How does an antibody grip a surface where acidic and basic side chains crowd among polar loops and aromatic rings? Each polar group it covers gives up water and needs a suitable partner in return. That is the problem posed by this site on a DUF5348 domain-containing protein from Paenibacillaceae.

Target sequence: MKSPKTTKATFILKYDNGIDRWGYPLDNEDWSKDYFHCGDVFLLKIGEQMLKCHIEMDNDWYIISGNQRFRLHPREHYEIIIL

Starting antibody Fv: VH: EVQLVQSGPELKKPGASVKVSCKASGYLFTDSLINWVRQAPGQGLEWMGWIKARTGKTTYADDFKGRFVFSLDTSVSTAYLQISSLKAEDTAVYYCERRPGPRNWGQGTLVTVSS VL: DIQVTQSPSSLSASVGDRVTITCITSTDVDDQLNWYQQKPGKVPKLLISGADRLKPGVPSRFSGSGSGTDFTLTISSLQPEDVATYYCLQRDFTTSTFGQGTKVEIK

Predicted structure:
């Protein structure tokens, strides 16, 4: 995060089983945006805090922040801010 | 459209080496994980491991640590499987498979090892 | 590596029958189990990911269930085009293991 304050909209990160990628729906309707690719960066909202991370894929999709990696669970939804 | 095209069949003698290629087209090559899967004639599928195109990182199943080496040439969007010191039991069809996205499989490469 | 035991090795059933195939993993893999179909002379096709998520275009007679160590693929009404060998694939964080396969035939 370049700025500690955010004025950007929050999106819901969801897994698309059909194409095997994570993305987020647009406000007005459908799931019709570019999906995330390995190395893409975003902020993950955890309560009131924002965690800068990037997404990767081995056997699982996961995120990396610093030296920590966390599996993204396909049935879970995550709040994110796009940088 | 995404395609994985593998090199043609190989006939080898025990002790030789072989290098199978898997050329990708129709997507950004560095955006993929390439799995290698073996199927001996009349047998089931065996997962051999993967190579991550973005980083070159590899993982091998226990039975495939040693003589089996995955590699890449990103300039031609190609993944390779090299098998050294070939044995008769290495006779199989070798598949590459791309992730993520719809699971794209190469057509398979038959490697026959016979004295 | 995680071991996967698939049963039965083969089965023969009539058109319309309910068919059940089981995979048991040596450790808890949560929902990280896929099901593949391979018809003779063809490359494998992914049917189900994450234990129960049916891939687009796969007929609804296919379903998956289970979590942890015990997983099941069900064909609710076997059709002639379902003649194939079926494999489960366990996916752990870094490694994968196929079951030995189940050959399904029409009797």
């Amino acid at each position: 995060m370049k700025s500690p304050k955010t004025t950007k909209a929050t999106f819901i990160l969801k897994y698309d089983n059909g194409i095997d990628r994570w993305g987020y729906p647009l406000d007005n309707e459908d799931w019709s945006k570019d999906y995330f690719h390995c190395g893409d960066v975003f902020l993950l909202k955890i309560g009131e805090q924002m965690l800068k991370c990037h997404i990767e894929m081995d056997n699982d999709w996961y995120i990396i922040s610093g030296n920590q990696r966390f599996r993204l669970h396909p049935r879970e939804h995550y709040e994110i801010i796009i940088l | 459209e995404v395609q994985l095209v593998q090199s043609g069949p190989e006939l080898k003698k025990p002790g030789a080496s072989v290098k199978v290629s898997c050329k990708a087209s129709g997507y950004l090559f560095t955006d993929s994980l390439i799995n290698w899967v073996r199927q001996a004639p009349g047998q089931g599928l065996e997962w051999m491991g993967w190579i991550k195109a973005r980083t070159g990182k590899t993982t091998y199943a226990d039975d495939f640590k040693g003589r089996f080496v995955f590699s890449l040439d990103t300039s031609v969007s190609t993944a390779y499987l090299q098998i050294s010191s070939l044995k008769a039991e290495d006779t199989a069809v070798y598949y590459c498979e791309r992730r993520p996205g719809p699971r794209n499989w190469g057509q398979g490469t038959l490697v026959t090892v016979s004295s | 590596d995680i071991q996967v035991t698939q049963s039965p090795s083969s089965l023969s059933a009539s058109v319309g029958d309910r068919v059940t195939i089981t995979c048991i993993t040596s450790t808890d893999v949560d929902d990280q189990l896929n099901w593949y179909q391979q018809k003779p002379g063809k490359v494998p096709k992914l049917l189900i990911s994450g234990a129960d998520r049916l891939k687009p275009g796969v007929p609804s007679r296919f379903s998956g269930s289970g979590s942890g160590t015990d997983f099941t693929l069900t064909i609710s009404s076997l059709q002639p085009e379902d003649v194939a060998t079926y494999y489960c694939l366990q996916r752990d964080f870094t490694t994968s293991t196929f079951g030995q396969g189940t050959k399904v035939e029409i009797k």

All structures and binding changes here are computed predictions, not laboratory observations. Binder residues carry H: or L: for the heavy or light chain, target residues have no prefix, and numbering is sequential along each chain. The starting design is the current lead until a variant improves on it.

## Trial 1

Can you make L:Leu54 to Thr and L:Arg91 to His without losing binding?

Result: Yes, binding is predicted to improve, and both replacements enter the current lead. In CDR-L2, L:Thr54 keeps the backbone hydrogen bond to Asn17. In CDR-L3, L:His91 rests against Asn59, which the arginine only grazed, and L:Phe93 gains contact with Arg71. The compact ring may fit better, but neither replacement is tested alone.

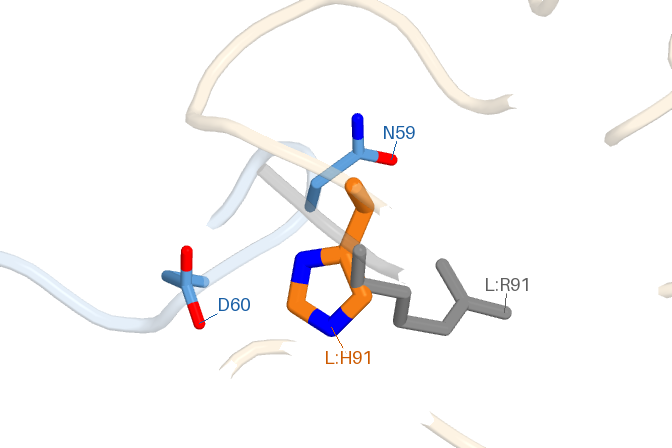
L:Arg91 to His near Asn59 and Asp60, with the old side chain gray, the new one orange and target residues blue. These views use one predicted model apiece and draw its polar contacts as dashes; the text follows the consensus of the predictions, so the two can differ.

## Trial 2

Does L:Gln32 to Asn weaken or strengthen the association?

Result: It weakens it in the model, so glutamine stays. This CDR-L1 residue trades its hydrogen bond to Asp60 for one to Arg71. The shorter amide probably cannot reach the more useful partner.

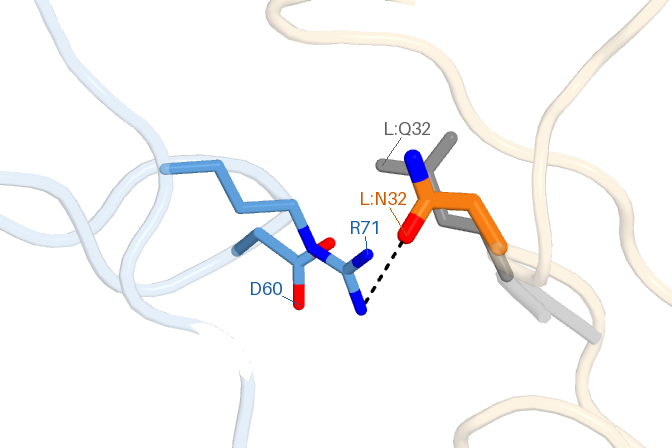
L:Gln32 to Asn beside Asp60 and Arg71.

## Trial 3

Judge L:Asp52 to Glu: does binding drop?

Result: No, predicted binding holds steady, and the current lead stands. The longer acid loses this CDR-L2 position's salt bridge to Arg75, suggesting that the pairing adds little.

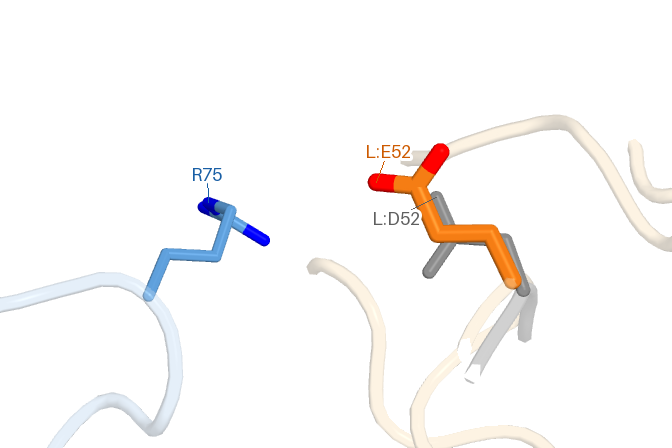
L:Asp52 to Glu beside Arg75.

## Trial 4

Can you order L:Ser96 to Ile without worrying about binding?

Result: No, binding is expected to drop, so serine stays. Isoleucine touches Asn59 but cannot reproduce serine's hydrogen bond to it. The backbones of L:Asp92, L:Phe93 and L:Thr95 also lose their bonds to Asn59, as though the branched side chain disrupts CDR-L3's polar cradle.

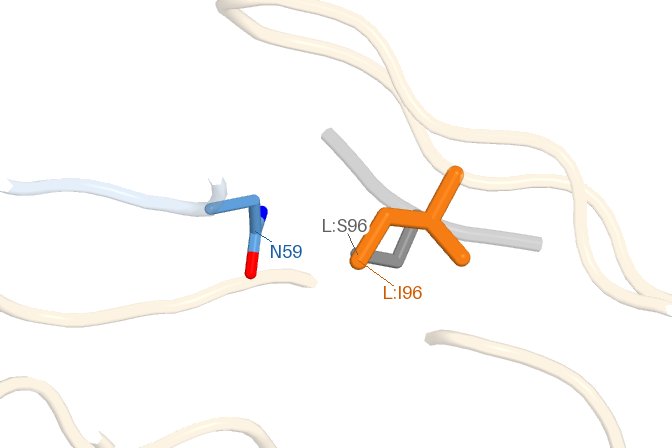
L:Ser96 to Ile beside Asn59.

## Trial 5

Does L:Lys55 to Ser loosen or tighten the complex?

Result: Neither, by prediction, and it is not kept. CDR-L2 gives up the lysine's hydrogen bonds to Asn17 and the packing of L:Arg53 there, while L:His91 gains a bond to Asp60. The losses may be minor or offset.

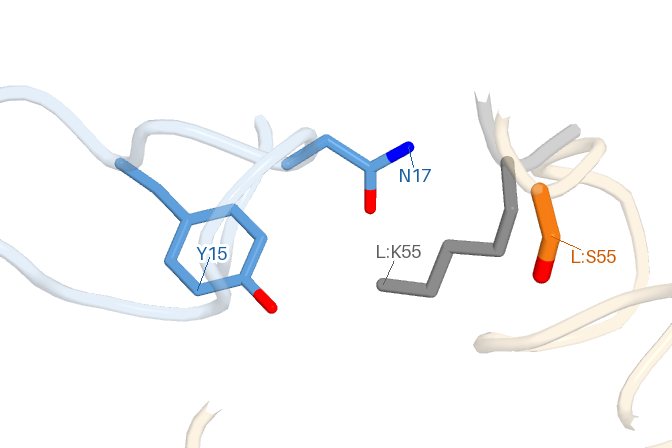
L:Lys55 to Ser near Tyr15 and Asn17.

## Trial 6

Consider L:Asp30 to Val: does binding fall?

Result: Yes, computed binding falls, so aspartate stays. Its salt bridge from CDR-L1 to Arg71 disappears, and valine finds no lasting partner. New contacts from L:Asp31 and L:Gly50 to Arg75 apparently cannot replace the charge pair.

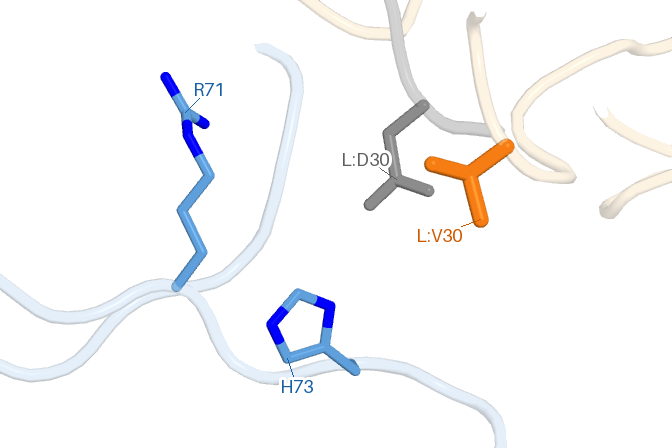
L:Asp30 to Val near Arg71 and His73.

## Trial 7

Can you combine L:Asp31 to Asn with L:Asp92 to Glu and keep binding?

Result: No, predicted binding drops sharply, and both are discarded. In the current lead, L:Asp31 in CDR-L1 forms a salt bridge with Arg71, and the L:Asp92 backbone in CDR-L3 bonds to Asn59. The variant cannot be placed reliably on the target, so its contacts are unknown. Lost charge is a plausible cause, but neither replacement can be singled out.

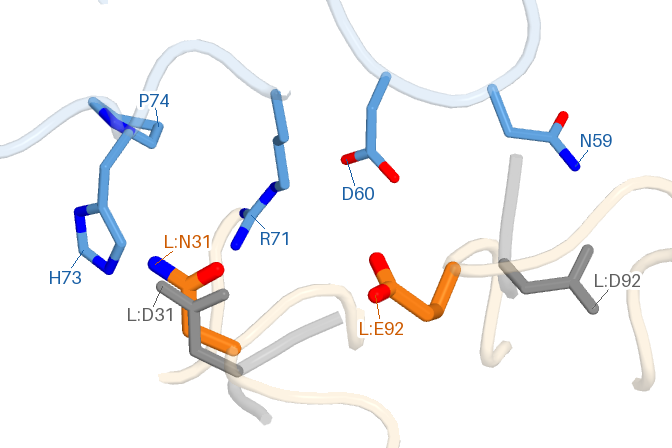
L:Asp31 to Asn and L:Asp92 to Glu, laid onto the earlier pose near Asn59, Asp60 and Arg71.

## Trial 8

Does pairing L:Gln32 to Phe with L:Asp92 to Gln weaken or strengthen binding?

Result: It weakens predicted binding greatly, and neither is kept. The original residues bond to Asp60 and, through backbone, Asn59, respectively. Phenylalanine lacks glutamine's hydrogen-bonding amide, but with paired replacements and no trustworthy arrangement of the complex, the cause remains uncertain.

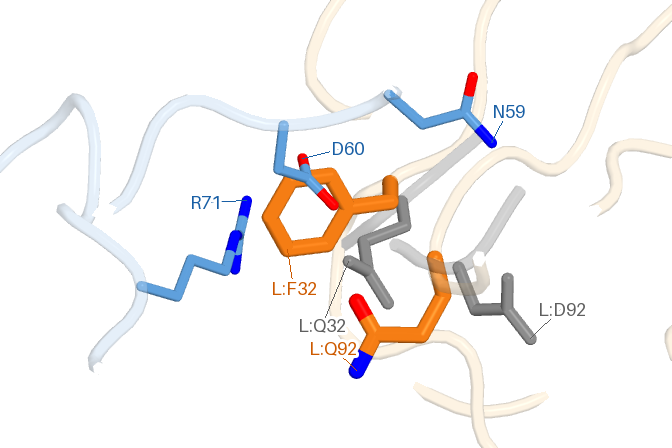
L:Gln32 to Phe and L:Asp92 to Gln, laid onto the earlier pose near Asn59, Asp60 and Arg71.

## Trial 9

Judge L:Ser49 to Asp: does binding suffer?

Result: No, it is modelled as about level, and serine stays. This framework position merely brushes Asn17 before, and Tyr15 and Asn17 after. Elsewhere, H:Asp31 loses its bond to the Cys38 backbone at no evident cost.

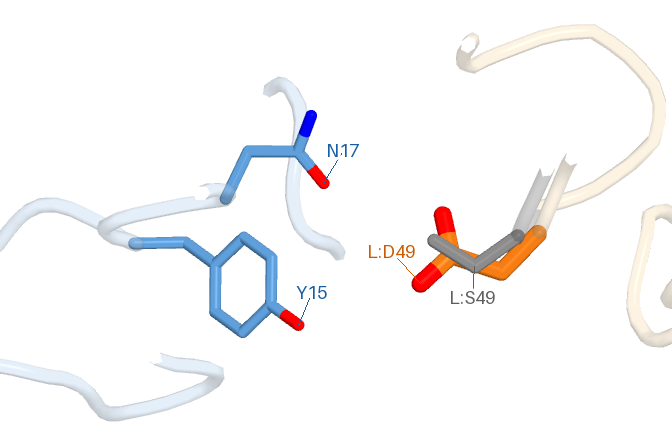
L:Ser49 to Asp near Tyr15 and Asn17.

## Trial 10

Can you order L:Arg53 to Met without sacrificing binding?

Result: Yes, binding is predicted to improve greatly, and methionine joins the current lead. Arginine at this CDR-L2 position lies against Asn17 and Pro74, whereas methionine settles against Tyr15, Pro74 and Arg75. A flexible nonpolar chain probably suits the rings while removing repulsion from Arg75. Hydrogen bonds also form from the L:Gly50 backbone to Arg75 and from L:His91 to Asp60.

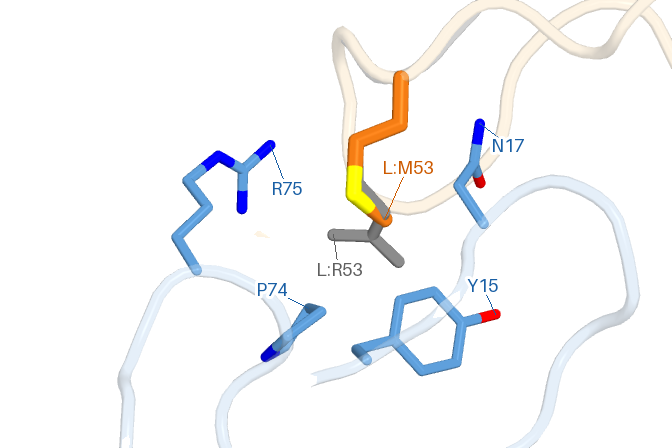
L:Arg53 to Met among Tyr15, Asn17, Pro74 and Arg75.

## Trial 11

Does L:Asp92 to Asn weaken or strengthen the association?

Result: It does neither in the model, so aspartate stays. The position's backbone bond to Asn59 goes, as does the L:His91 bond to Asp60. A negative charge here seems dispensable.

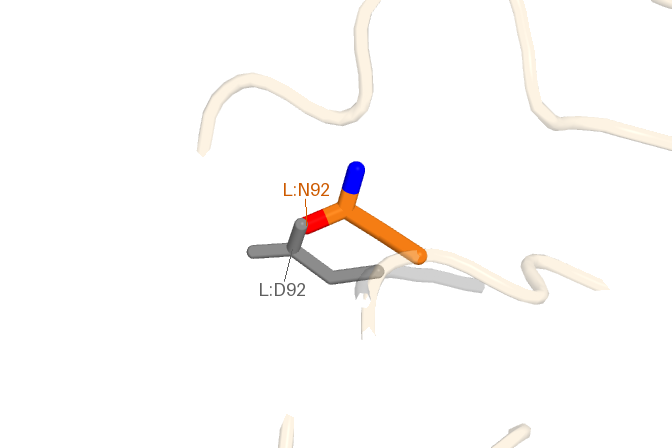
L:Asp92 to Asn, with no target residue close enough to draw.

## Trial 12

Consider L:Gly50 to Phe: does binding drop?

Result: No, predicted binding climbs, and phenylalanine is carried forward. This CDR-L2 position keeps its backbone bond to Arg75 and now lays a ring against Tyr15 and Pro74, plausibly extending the nonpolar contact beside L:Met53. H:Lys57 also gains a salt bridge to Asp58, while L:Ser49 and L:Lys55 give up some contacts with Asn17.

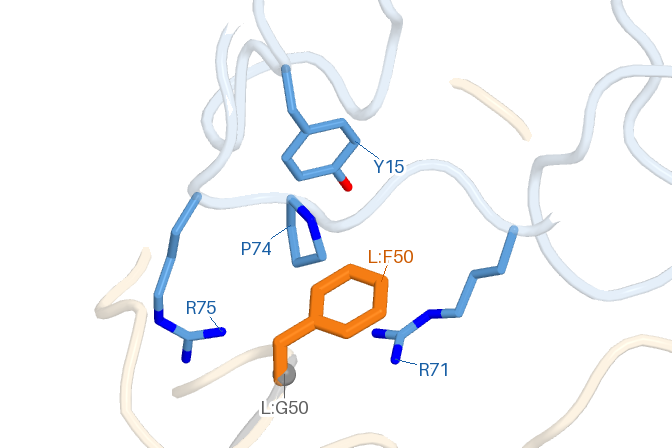
L:Gly50 to Phe among Tyr15, Arg71, Pro74 and Arg75.

## Trial 13

Can you make H:Arg103 to Gly without losing binding?

Result: Yes, binding is expected to hold steady, though the current lead is unchanged. CDR-H3 loses this salt bridge to Asp20, but the H:Gly101 backbone gains a hydrogen bond to that residue, which may compensate.

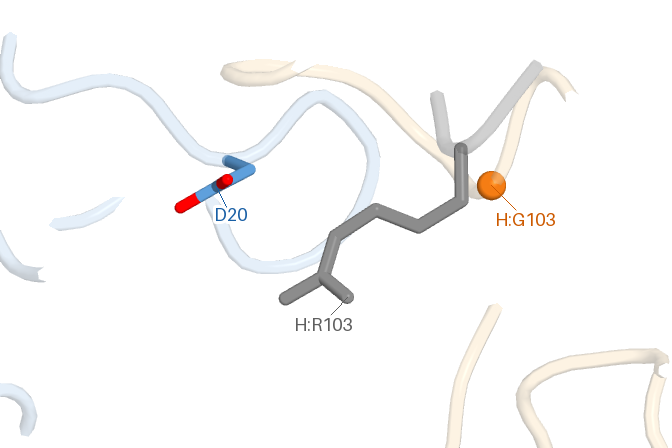
H:Arg103 to Gly beside Asp20.

## Trial 14

Does L:Phe50 to Gly with L:Asp92 to Ser loosen or tighten the complex?

Result: It loosens it, by prediction, and neither is kept. The ring's contacts with Tyr15 and Pro74 vanish, and L:Ser92 lacks aspartate's backbone bonds to Asn59 and Asp60. H:Lys52 and H:Lys57 also lose their salt bridges to Asp58. This agrees with the ring's benefit in trial 12, although serine may share the blame.

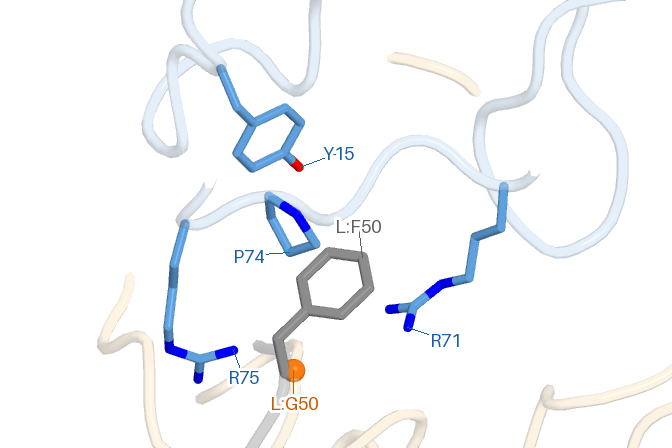
L:Phe50 to Gly among Tyr15, Arg71, Pro74 and Arg75.

## Trial 15

Judge L:Met53 to Arg: does binding fall?

Result: Yes, computed binding falls, so methionine stays. Arginine keeps the Asn17 contacts but loses those with Tyr15, Pro74 and Arg75. This reversal supports the inference that the patch prefers a neutral, nonpolar partner.

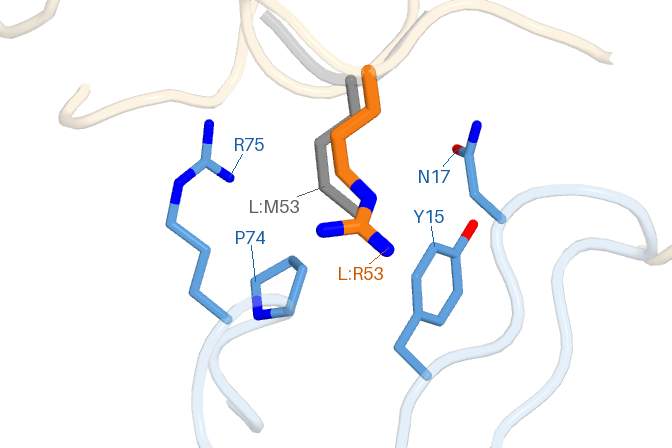
L:Met53 to Arg among Tyr15, Asn17, Pro74 and Arg75.

## Trial 16

Can you order H:Arg54 to Leu and keep binding?

Result: Yes, predicted binding is about the same, and the current lead stands. In CDR-H2, arginine touches Cys38 and forms a salt bridge with Glu56. Leucine holds neither, so those contacts appear to contribute little.

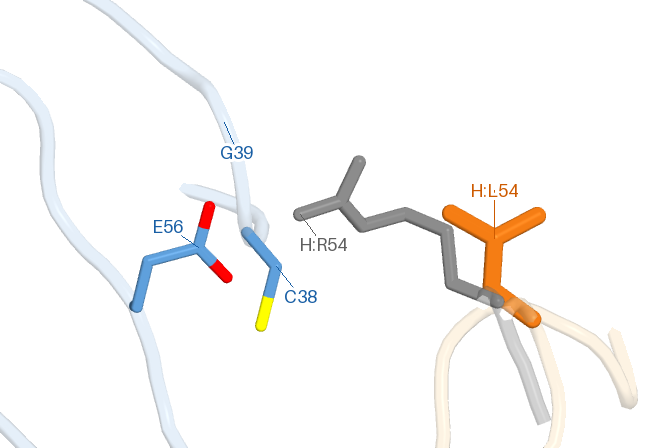
H:Arg54 to Leu near Cys38, Gly39 and Glu56.

## Trial 17

Does H:Arg54 to Phe weaken or strengthen binding?

Result: Neither, according to the model, and it is not adopted. The ring gives up Cys38 and Glu56 and finds no stable contact, while other binder contacts shift around Asn59 and Asp60. Aromatic bulk seems to have nothing to cover here.

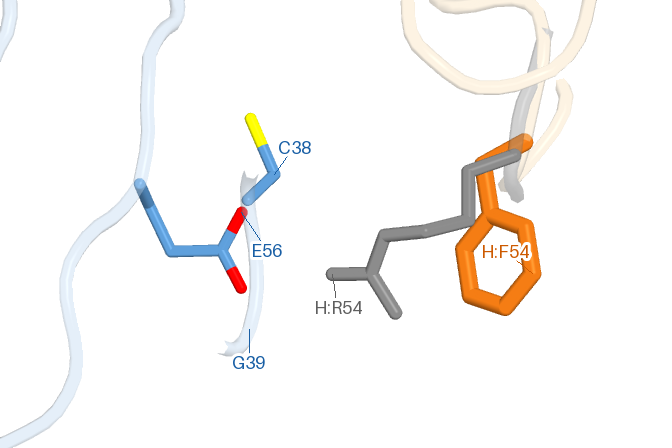
H:Arg54 to Phe near Cys38, Gly39 and Glu56.

## Trial 18

Consider H:Arg54 to Lys: does binding drop?

Result: No, it is predicted to hold, and arginine stays. Despite its positive charge, lysine also loses Cys38 and Glu56. The position may be so tolerant because H:Lys52 already pairs with Glu56.

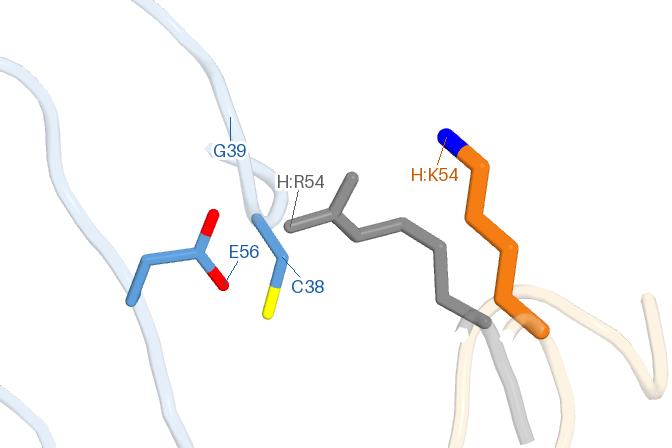
H:Arg54 to Lys near Cys38, Gly39 and Glu56.

## The design and its interface

The best design comes from trial 12 and is predicted to bind far better than the start. It carries L:Gly50 to Phe, L:Arg53 to Met, L:Leu54 to Thr and L:Arg91 to His.

Final sequence: VH: EVQLVQSGPELKKPGASVKVSCKASGYLFTDSLINWVRQAPGQGLEWMGWIKARTGKTTYADDFKGRFVFSLDTSVSTAYLQISSLKAEDTAVYYCERRPGPRNWGQGTLVTVSS VL: DIQVTQSPSSLSASVGDRVTITCITSTDVDDQLNWYQQKPGKVPKLLISFADMTKPGVPSRFSGSGSGTDFTLTISSLQPEDVATYYCLQHDFTTSTFGQGTKVEIK

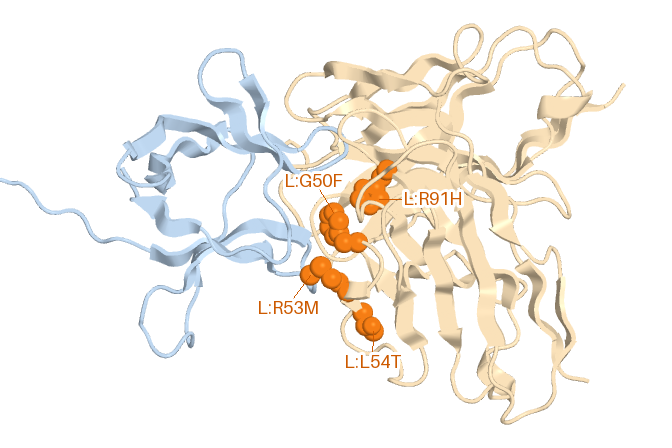
The final complex, with the target pale blue, the binder pale orange and side chains that differ from the start as orange spheres.

The predictions favor nonpolar side chains, L:Phe50 and L:Met53, over the target's Tyr15 and Pro74. Nearby they favor polar partners: an acid at L:Asp30, and probably L:Asp31, for Arg71, the reach of L:Gln32 for Asp60, and the small hydroxyl of L:Ser96 alongside CDR-L3 backbone for Asn59. L:Thr54 and L:His91 are supported only as a pair.

In the modelled heavy chain, H:Asp31 pairs with Arg21, H:Lys52 with Glu56 and Asp58, and H:Arg99 with Asp20 and Asp60, while H:Pro100 sits against Met57 and Trp61, although no trial tests these positions. The salt bridges of H:Arg54, H:Arg103 and L:Asp52 each appear expendable. The predictions argue against placing arginine at L:53, removing the ring at L:50, swapping L:Asp30 for a nonpolar residue, shortening L:Gln32 or crowding Asn59 with a branched side chain at L:96.